# Side-chain swaps in a nanobody against NADH:ubiquinone oxidoreductase

Target, NADH:ubiquinone oxidoreductase from Thiomicrospira: MKQHLTPTAEQRLFPNFNQTPGEQAWYFVSDQVMGGVSHGEVHTYAEQGQIQTCLQGQVSLENNGGFIQMQWVLDRGVDLSQFNGFYVDWRGQTPALALHLKTDQLMRPWQSYRYETQVSAQWQRQYIAFTDFAPYRTDAPLDLAHVRRLAVIALGEAGPVQVCVREMGLYRS

Starting nanobody, numbered sequentially: QVQLVESGGGLVQAGGSLRLSCAASGFTVRDNIMYWYRQAPGKEREWVAAIGAYSDTTEYADSVKGRFTISRDNAKNTVYLQMNSLKPEDTAVYYCYVEPHGYYWGQGTQVTVSA

Here is the predicted structure of the unmutated complex.
Amino acid sequence: MKQHLTPTAEQRLFPNFNQTPGEQAWYFVSDQVMGGVSHGEVHTYAEQGQIQTCLQGQVSLENNGGFIQMQWVLDRGVDLSQFNGFYVDWRGQTPALALHLKTDQLMRPWQSYRYETQVSAQWQRQYIAFTDFAPYRTDAPLDLAHVRRLAVIALGEAGPVQVCVREMGLYRS
Amino acid sequence: QVQLVESGGGLVQAGGSLRLSCAASGFTVRDNIMYWYRQAPGKEREWVAAIGAYSDTTEYADSVKGRFTISRDNAKNTVYLQMNSLKPEDTAVYYCYVEPHGYYWGQGTQVTVSA
Repeated sequence: MKQHLTPTAEQRLFPNFNQTPGEQAWYFVSDQVMGGVSHGEVHTYAEQGQIQTCLQGQVSLENNGGFIQMQWVLDRGVDLSQFNGFYVDWRGQTPALALHLKTDQLMRPWQSYRYETQVSAQWQRQYIAFTDFAPYRTDAPLDLAHVRRLAVIALGEAGPVQVCVREMGLYRS
Repeated sequence: QVQLVESGGGLVQAGGSLRLSCAASGFTVRDNIMYWYRQAPGKEREWVAAIGAYSDTTEYADSVKGRFTISRDNAKNTVYLQMNSLKPEDTAVYYCYVEPHGYYWGQGTQVTVSA
């Protein structure tokens, strides 16, 4: 996977310095919405003048479960078509990792657009093109004017999870 | 402070109808995809219906298509589930659900359909 880009522009979404660390738009979701038993939390904190948000917990495959995630809710009216993709500066340890996108056109809770990846113990910035997201259980093409959620998700492999993001946003090549 | 309060459940004979309500506070139902789920005794919670943000687009589980209708009243910040042609298999606790910036369930309302 190509990790080195020289974008012409970046627009940061996280951290939002107009908001406190507790007001950042990351939210925890687990397979408990589907009857699963995975557990975890999302915590945003400052360290040495830097804000980061960490997804931490344990994925269990019991009860047809198998995920924990933290999701970022995009404001209505954000049109991503001016950009090529997301950048995420992150690190962690997890048996599996993906980014999921949802639009307001996806009406079933299992539908998404997905990008599978990995992180390491060291901070790395990854650039993920919108065209690299694959549809999951939908025939609808990804509509960049209608994206409402981005999830950092540990899915499909049981085990301990810690994934920390220190910056996330949009890029243009 | 997100709250969902379901009401309208009860005992009804097979073939009958009920209308469930979900009164919402702490967020705007127009701005969110709103869902109904149900859980029968000894079964996993299952998705029933959804209504889209800002639109009247609706989706239904195959087991309820043609019998159930999800709707909302944005002025009352309330979501409804009209249930017609009820069957004993529809017996469950029905939950309203939303993911505005996390996930939230109501306390549920019991629907019992007798033969």

Every structure and binding outcome here was computed, and nothing was measured.

## Step 1: D31->E/I33->W/T57->W

In the presence of D31->E/I33->W/T57->W, predicted binding appeared diminished relative to the starting design, which remained the reference. Binder D31 had grazed target R76, while I33 and T57 lay at the edge of target M107. The variant could not be placed reliably, so crowding by the tryptophans was only a guess.

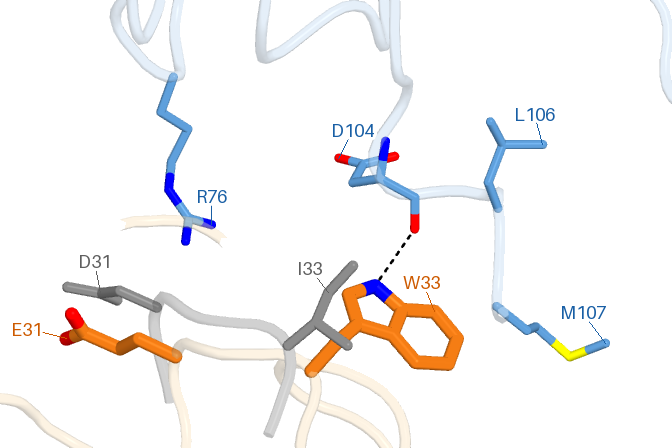
I33->W and D31->E, with old side chains gray, new ones orange, and target R76, D104, L106 and M107 blue. Throughout, dashed lines are the polar contacts of just the one model drawn; the description keeps to bonds found in a majority of the models.

## Step 2: E59->K/E99->W/Y103->H

With E59->K/E99->W/Y103->H on the binder, predicted affinity decreased relative to the reference. Binder E59 and E99 had formed salt bridges with target R108 and R149 respectively, and Y103 had rested on target V29 and V33. No dependable binding mode emerged. Losing both acids opposite arginines was a plausible cause.

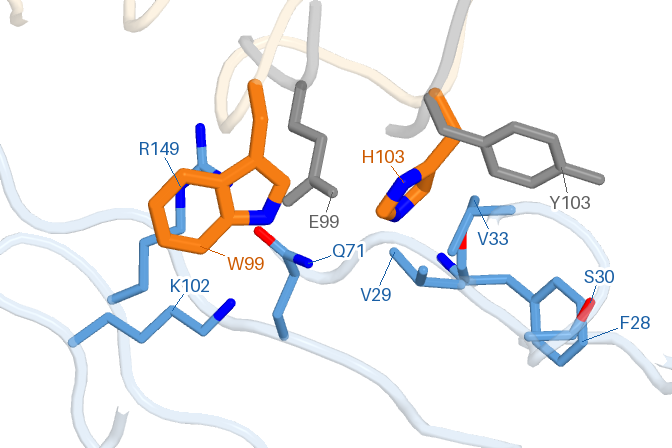
E99->W and Y103->H, overlaid on the earlier pose, with target V29, V33 and R149.

## Step 3: G52->P/P100->L/G102->N

Logged G52->P/P100->L/G102->N. Predicted affinity for the target: worsened. Binder G52 had brushed target M107, P100 had brushed target V73 and R149, and G102 had lacked a stable partner. The variant's placement was uncertain. Each swap involved glycine or proline, so altered loop shapes may have mattered.

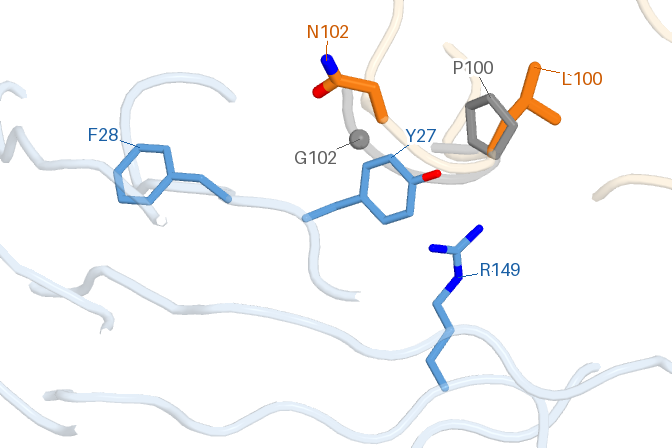
P100->L and G102->N with target Y27, F28 and R149.

## Step 4: T57->R

Given T57->R, the binder was predicted to bind the target better. In CDR2, T57 had hardly reached target M107. R57 lay against that methionine and hydrogen-bonded to the backbone of target Q105. Arginine's long aliphatic stem and hydrogen-donating tip probably suited this pairing. The variant became the reference.

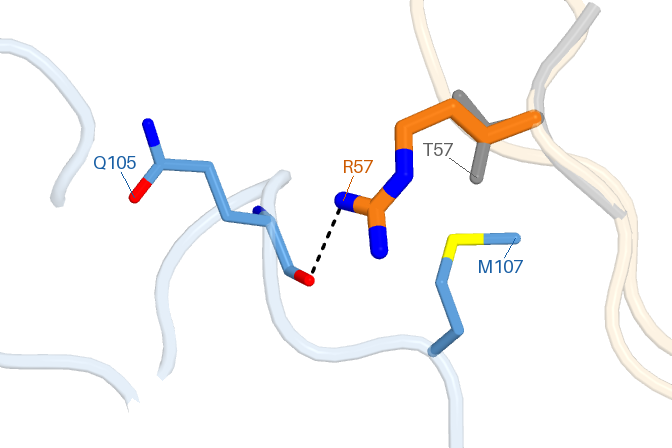
T57->R with target Q105 and M107.

## Step 5: Y54->A/R57->Q/P100->Y

In prediction, Y54->A/R57->Q/P100->Y looked like neither a better nor a worse binder than the reference. Binder A54 gave up packing against target R76, Q57 lost the bond to target Q105 and most contact with M107, and Y100 only skimmed target R149. Binder D31 gained a backbone hydrogen bond to target R76, though the contacts did not fully explain the tie. The swaps were not kept.

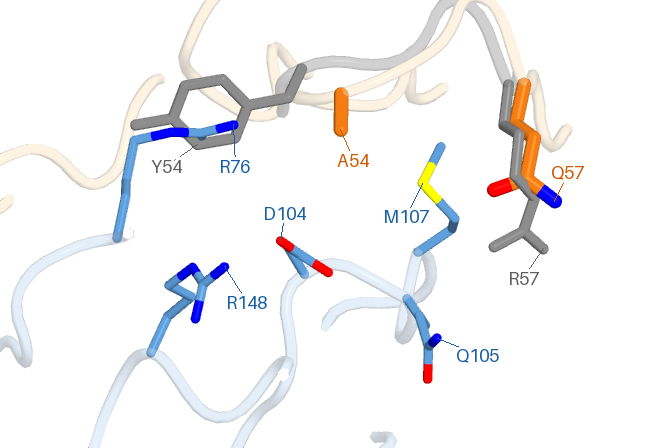
R57->Q and Y54->A with target R76, Q105 and M107.

## Step 6: D31->E/H101->Y/Y103->V

In the presence of D31->E/H101->Y/Y103->V, predicted binding appeared greatly enhanced. In CDR3, V103 settled against target V29, whereas Y103 had leaned on target V33. Binder Y101 lost the histidine's hydrogen bond and packing with target Y27, and E31 merely grazed target R76.

Elsewhere, binder E99 gained a hydrogen bond to target Y27, and binder Y60 a backbone hydrogen bond to target R108. The compact valine may have let the nanobody seat better, but no swap was tested alone. All three entered the reference.

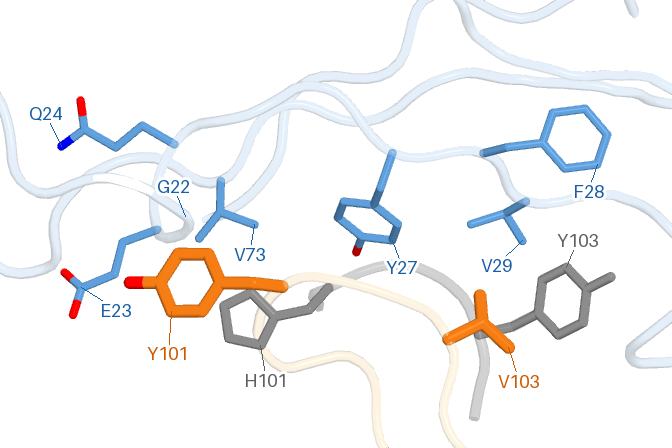
Y103->V and H101->Y with target E23, Q24, Y27, V29 and V73.

## Step 7: I33->G/I51->V/R57->P

With I33->G/I51->V/R57->P on the binder, predicted affinity fell far below the reference. Binder I33 and I51 had made only marginal contacts, while R57 had engaged target Q105 and M107. No trustworthy complex was obtained. Proline lacked arginine's reach and may also have distorted CDR2.

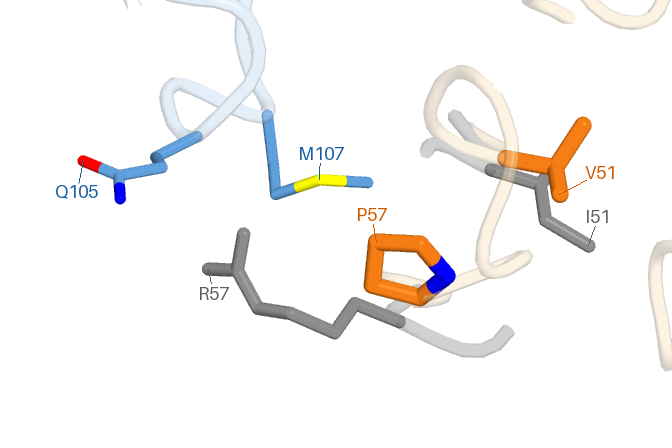
R57->P and I51->V with target Q105 and M107.

## Step 8: I33->A/Y101->D

Logged I33->A/Y101->D. Predicted affinity: worsened. Binder A33 lost isoleucine's light contact with target D104 and L106, and D101 only skirted target Y27 and V73. The cost may have come from a gap at position 33 or from a charge placed beside largely nonpolar side chains.

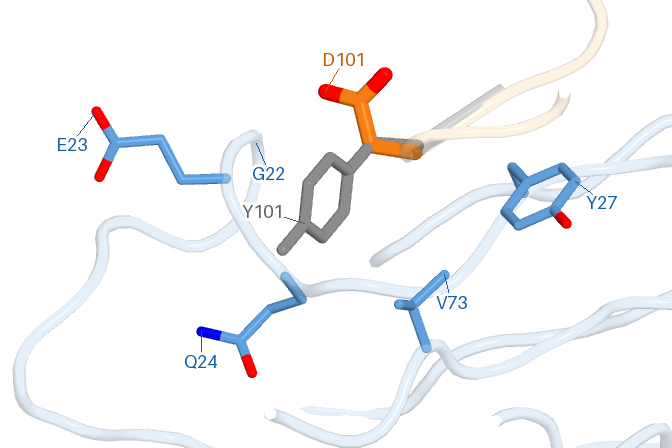
Y101->D with target E23, Q24, Y27 and V73.

## Step 9: Y54->W/G102->L

Given Y54->W/G102->L, the binder was expected to bind far worse. W54 still lay against target R76 but lacked tyrosine's hydrogen bond, and binder L102 found no lasting contact. The bonds from binder Y60 to target R108 and binder E99 to target Y27 disappeared, suggesting that the added bulk shifted the fit. A new salt bridge from E99 to target K102 evidently did not compensate.

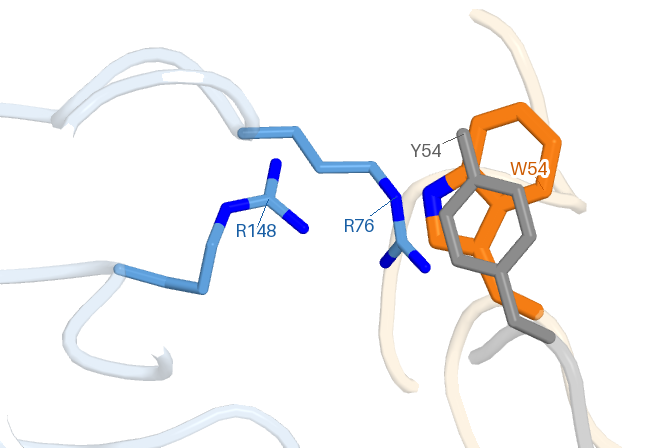
Y54->W with target R76 and R148.

## Step 10: Y35->M

The modelled Y35->M variant looked like a far worse binder than the reference. Both side chains met target P109, but binder Y97 came off target V33 and binder E99 lost its bond to target Y27. Binder N32 did gain a hydrogen bond to target R76. The rigid ring probably supported the surrounding interface in a way flexible methionine could not.

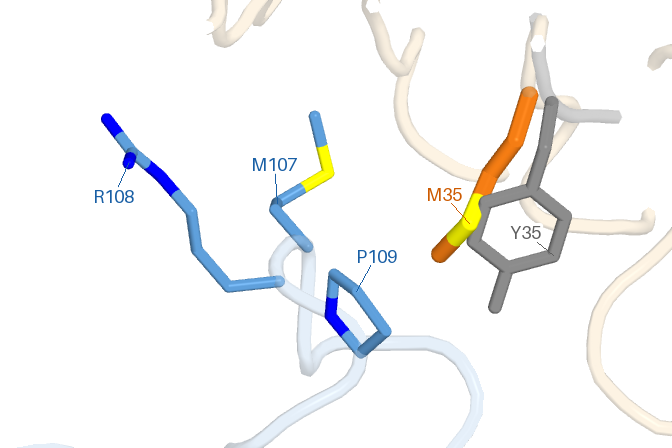
Y35->M with target M107, R108 and P109.

## Step 11: R57->Y

In the presence of R57->Y, predicted binding appeared sharply diminished. Y57 lost the bond to the target Q105 backbone and scarcely met M107. Glutamine had lost the same contacts in step 5 without a net penalty, so either its companion swaps compensated or the stiff ring carried an extra cost here.

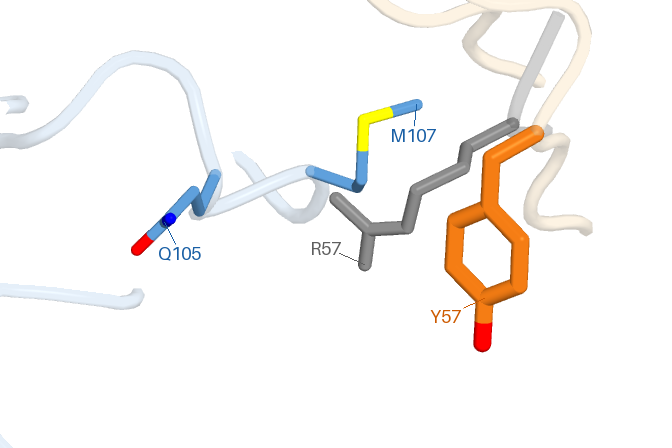
R57->Y with target Q105 and M107.

## Step 12: I33->Y/A50->P/T58->K

With I33->Y/A50->P/T58->K on the binder, computed affinity dropped steeply relative to the reference. Binder A50 had nestled against target M107, with T58 at its fringe, and I33 had brushed target D104 and L106. The variant had no reliable placement. Proline may have disrupted the strand facing M107, though the other swaps could have contributed.

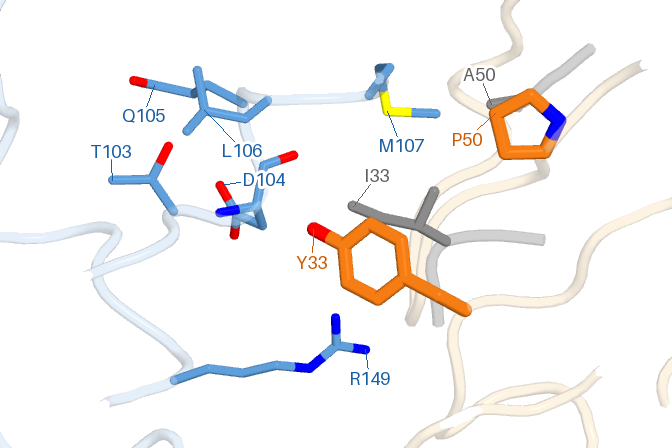
I33->Y and A50->P with target D104, L106 and M107.

## Step 13: A53->S/P100->L

Logged A53->S/P100->L. Predicted affinity: improved. Binder S53 lightly touched target D104, where alanine had had no regular partner. L100 replaced proline's glancing contacts with a backbone hydrogen bond to target R149, while binder Y54 lost its bond to target R76.

Removing proline freed a backbone NH and may have relaxed CDR3. The swap was never isolated, however, and had fared worse with different companions in step 3. This pair joined the reference.

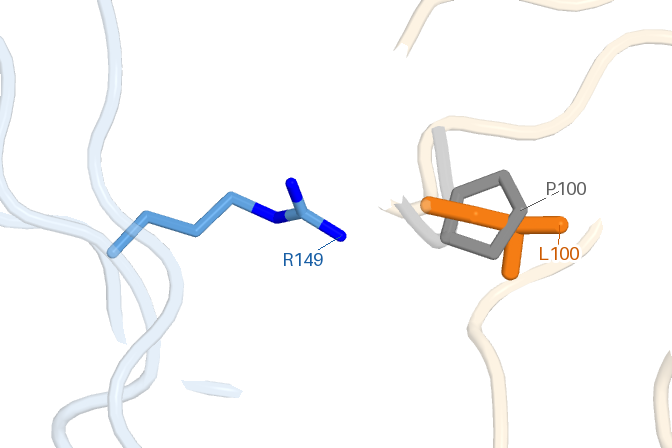
P100->L with target R149.

## Step 14: N32->Y/E99->Q

Given N32->Y/E99->Q, the binder was predicted to bind about as well as the reference, which was retained. Neither residue at binder position 32 engaged the target consistently. Q99 kept the hydrogen bond to target Y27 and the backbone bond to R149. Added packing, of Q99 against target R149 and binder I33 against target M107, brought no evident gain.

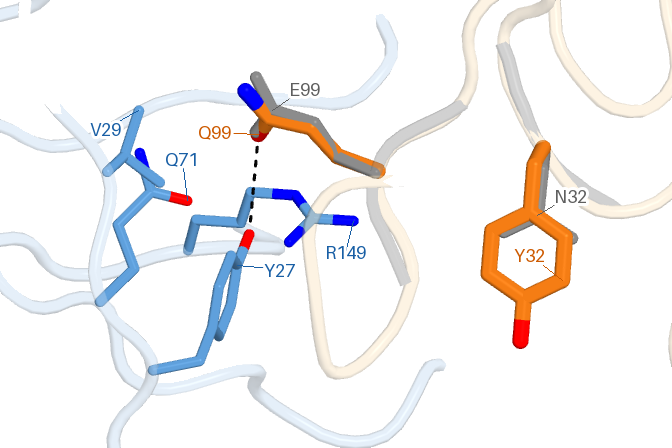
E99->Q and N32->Y with target Y27, V29, Q71 and R149.

## Step 15: E99->Q

Modelled alone, E99->Q looked like neither a better nor a worse binder than the reference. Q99 preserved glutamate's hydrogen bonds, added one to target Q71 and pressed against target Y27 and R149. Among other shifts, binder L100 gained a backbone bond to target Y27, and binder E44 traded packing at target G35 for a bond to N64. The charge at position 99 thus seemed dispensable in this background. The swap was not carried forward.

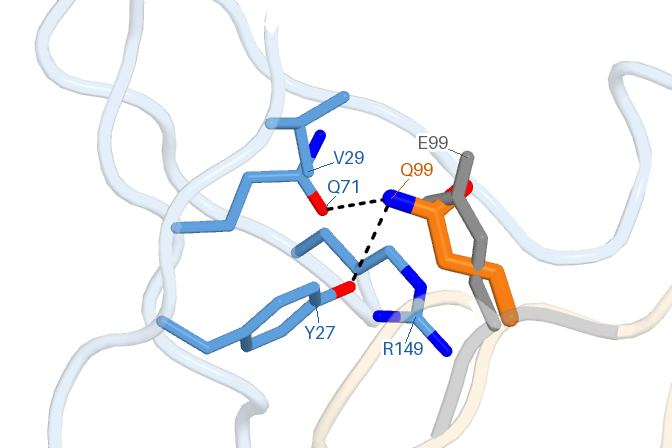
E99->Q with target Y27, V29, Q71 and R149.

## Step 16: I33->G/R57->P/L100->K

In the presence of I33->G/R57->P/L100->K, predicted binding appeared greatly diminished. Binder I33 had rested on target D104, R57 had held target Q105 and M107, and L100 had bonded to target R149. No credible arrangement was found. The glycine and proline shared with step 7 were likely contributors, and lysine may also have repelled R149.

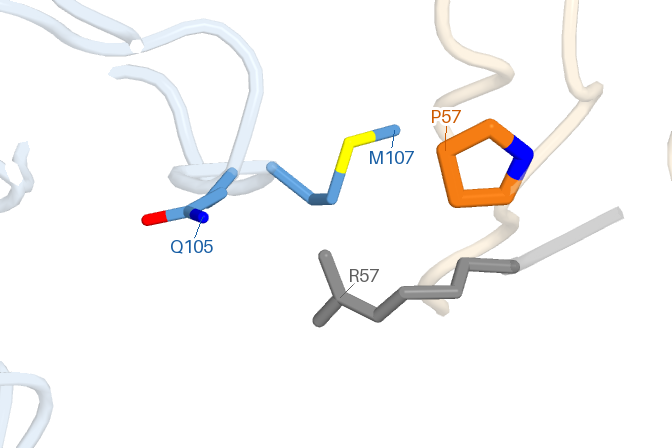
R57->P with target Q105 and M107.

## The resulting design

The best design came from step 13 and carried D31->E/A53->S/T57->R/P100->L/H101->Y/Y103->V. It was predicted to bind far better than the start, with a confidently modelled interface.

Final sequence: QVQLVESGGGLVQAGGSLRLSCAASGFTVRENIMYWYRQAPGKEREWVAAIGSYSDRTEYADSVKGRFTISRDNAKNTVYLQMNSLKPEDTAVYYCYVELYGVYWGQGTQVTVSA

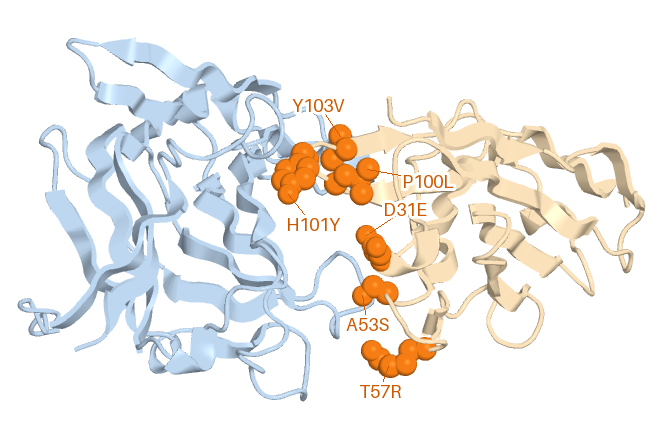
The whole final complex, with the target pale blue, the binder pale orange and side chains that differ from the start as orange spheres.

## What the predictions favored

Around target Q105 to W110, the predictions favored arginine at binder position 57, the only swap shown to help on its own, and tyrosine over methionine at 35, facing target P109. The best design also had small A50 against target M107, aromatic W47 across target R108 to W110, and acidic E59 and a Y60 backbone bond engaging R108, although none of these was probed alone.

In CDR3, they favored a hydrogen-bonding glutamate or glutamine at 99, facing target Y27, and backbone bonds from 99 and L100 to target R149. Nonpolar and aromatic side chains completed this patch: binder V103 on target V29, binder Y97 and W105 on target V33, and binder Y101 on target E23, Q24 and V73.

The clearest swaps to avoid were Y35->M and R57->Y. On the weaker evidence of combined swaps, the predictions also disfavored prolines in CDR2, replacing I33 or G102, aspartate at 101, tryptophan at 54, and lysine at 59 opposite target R108.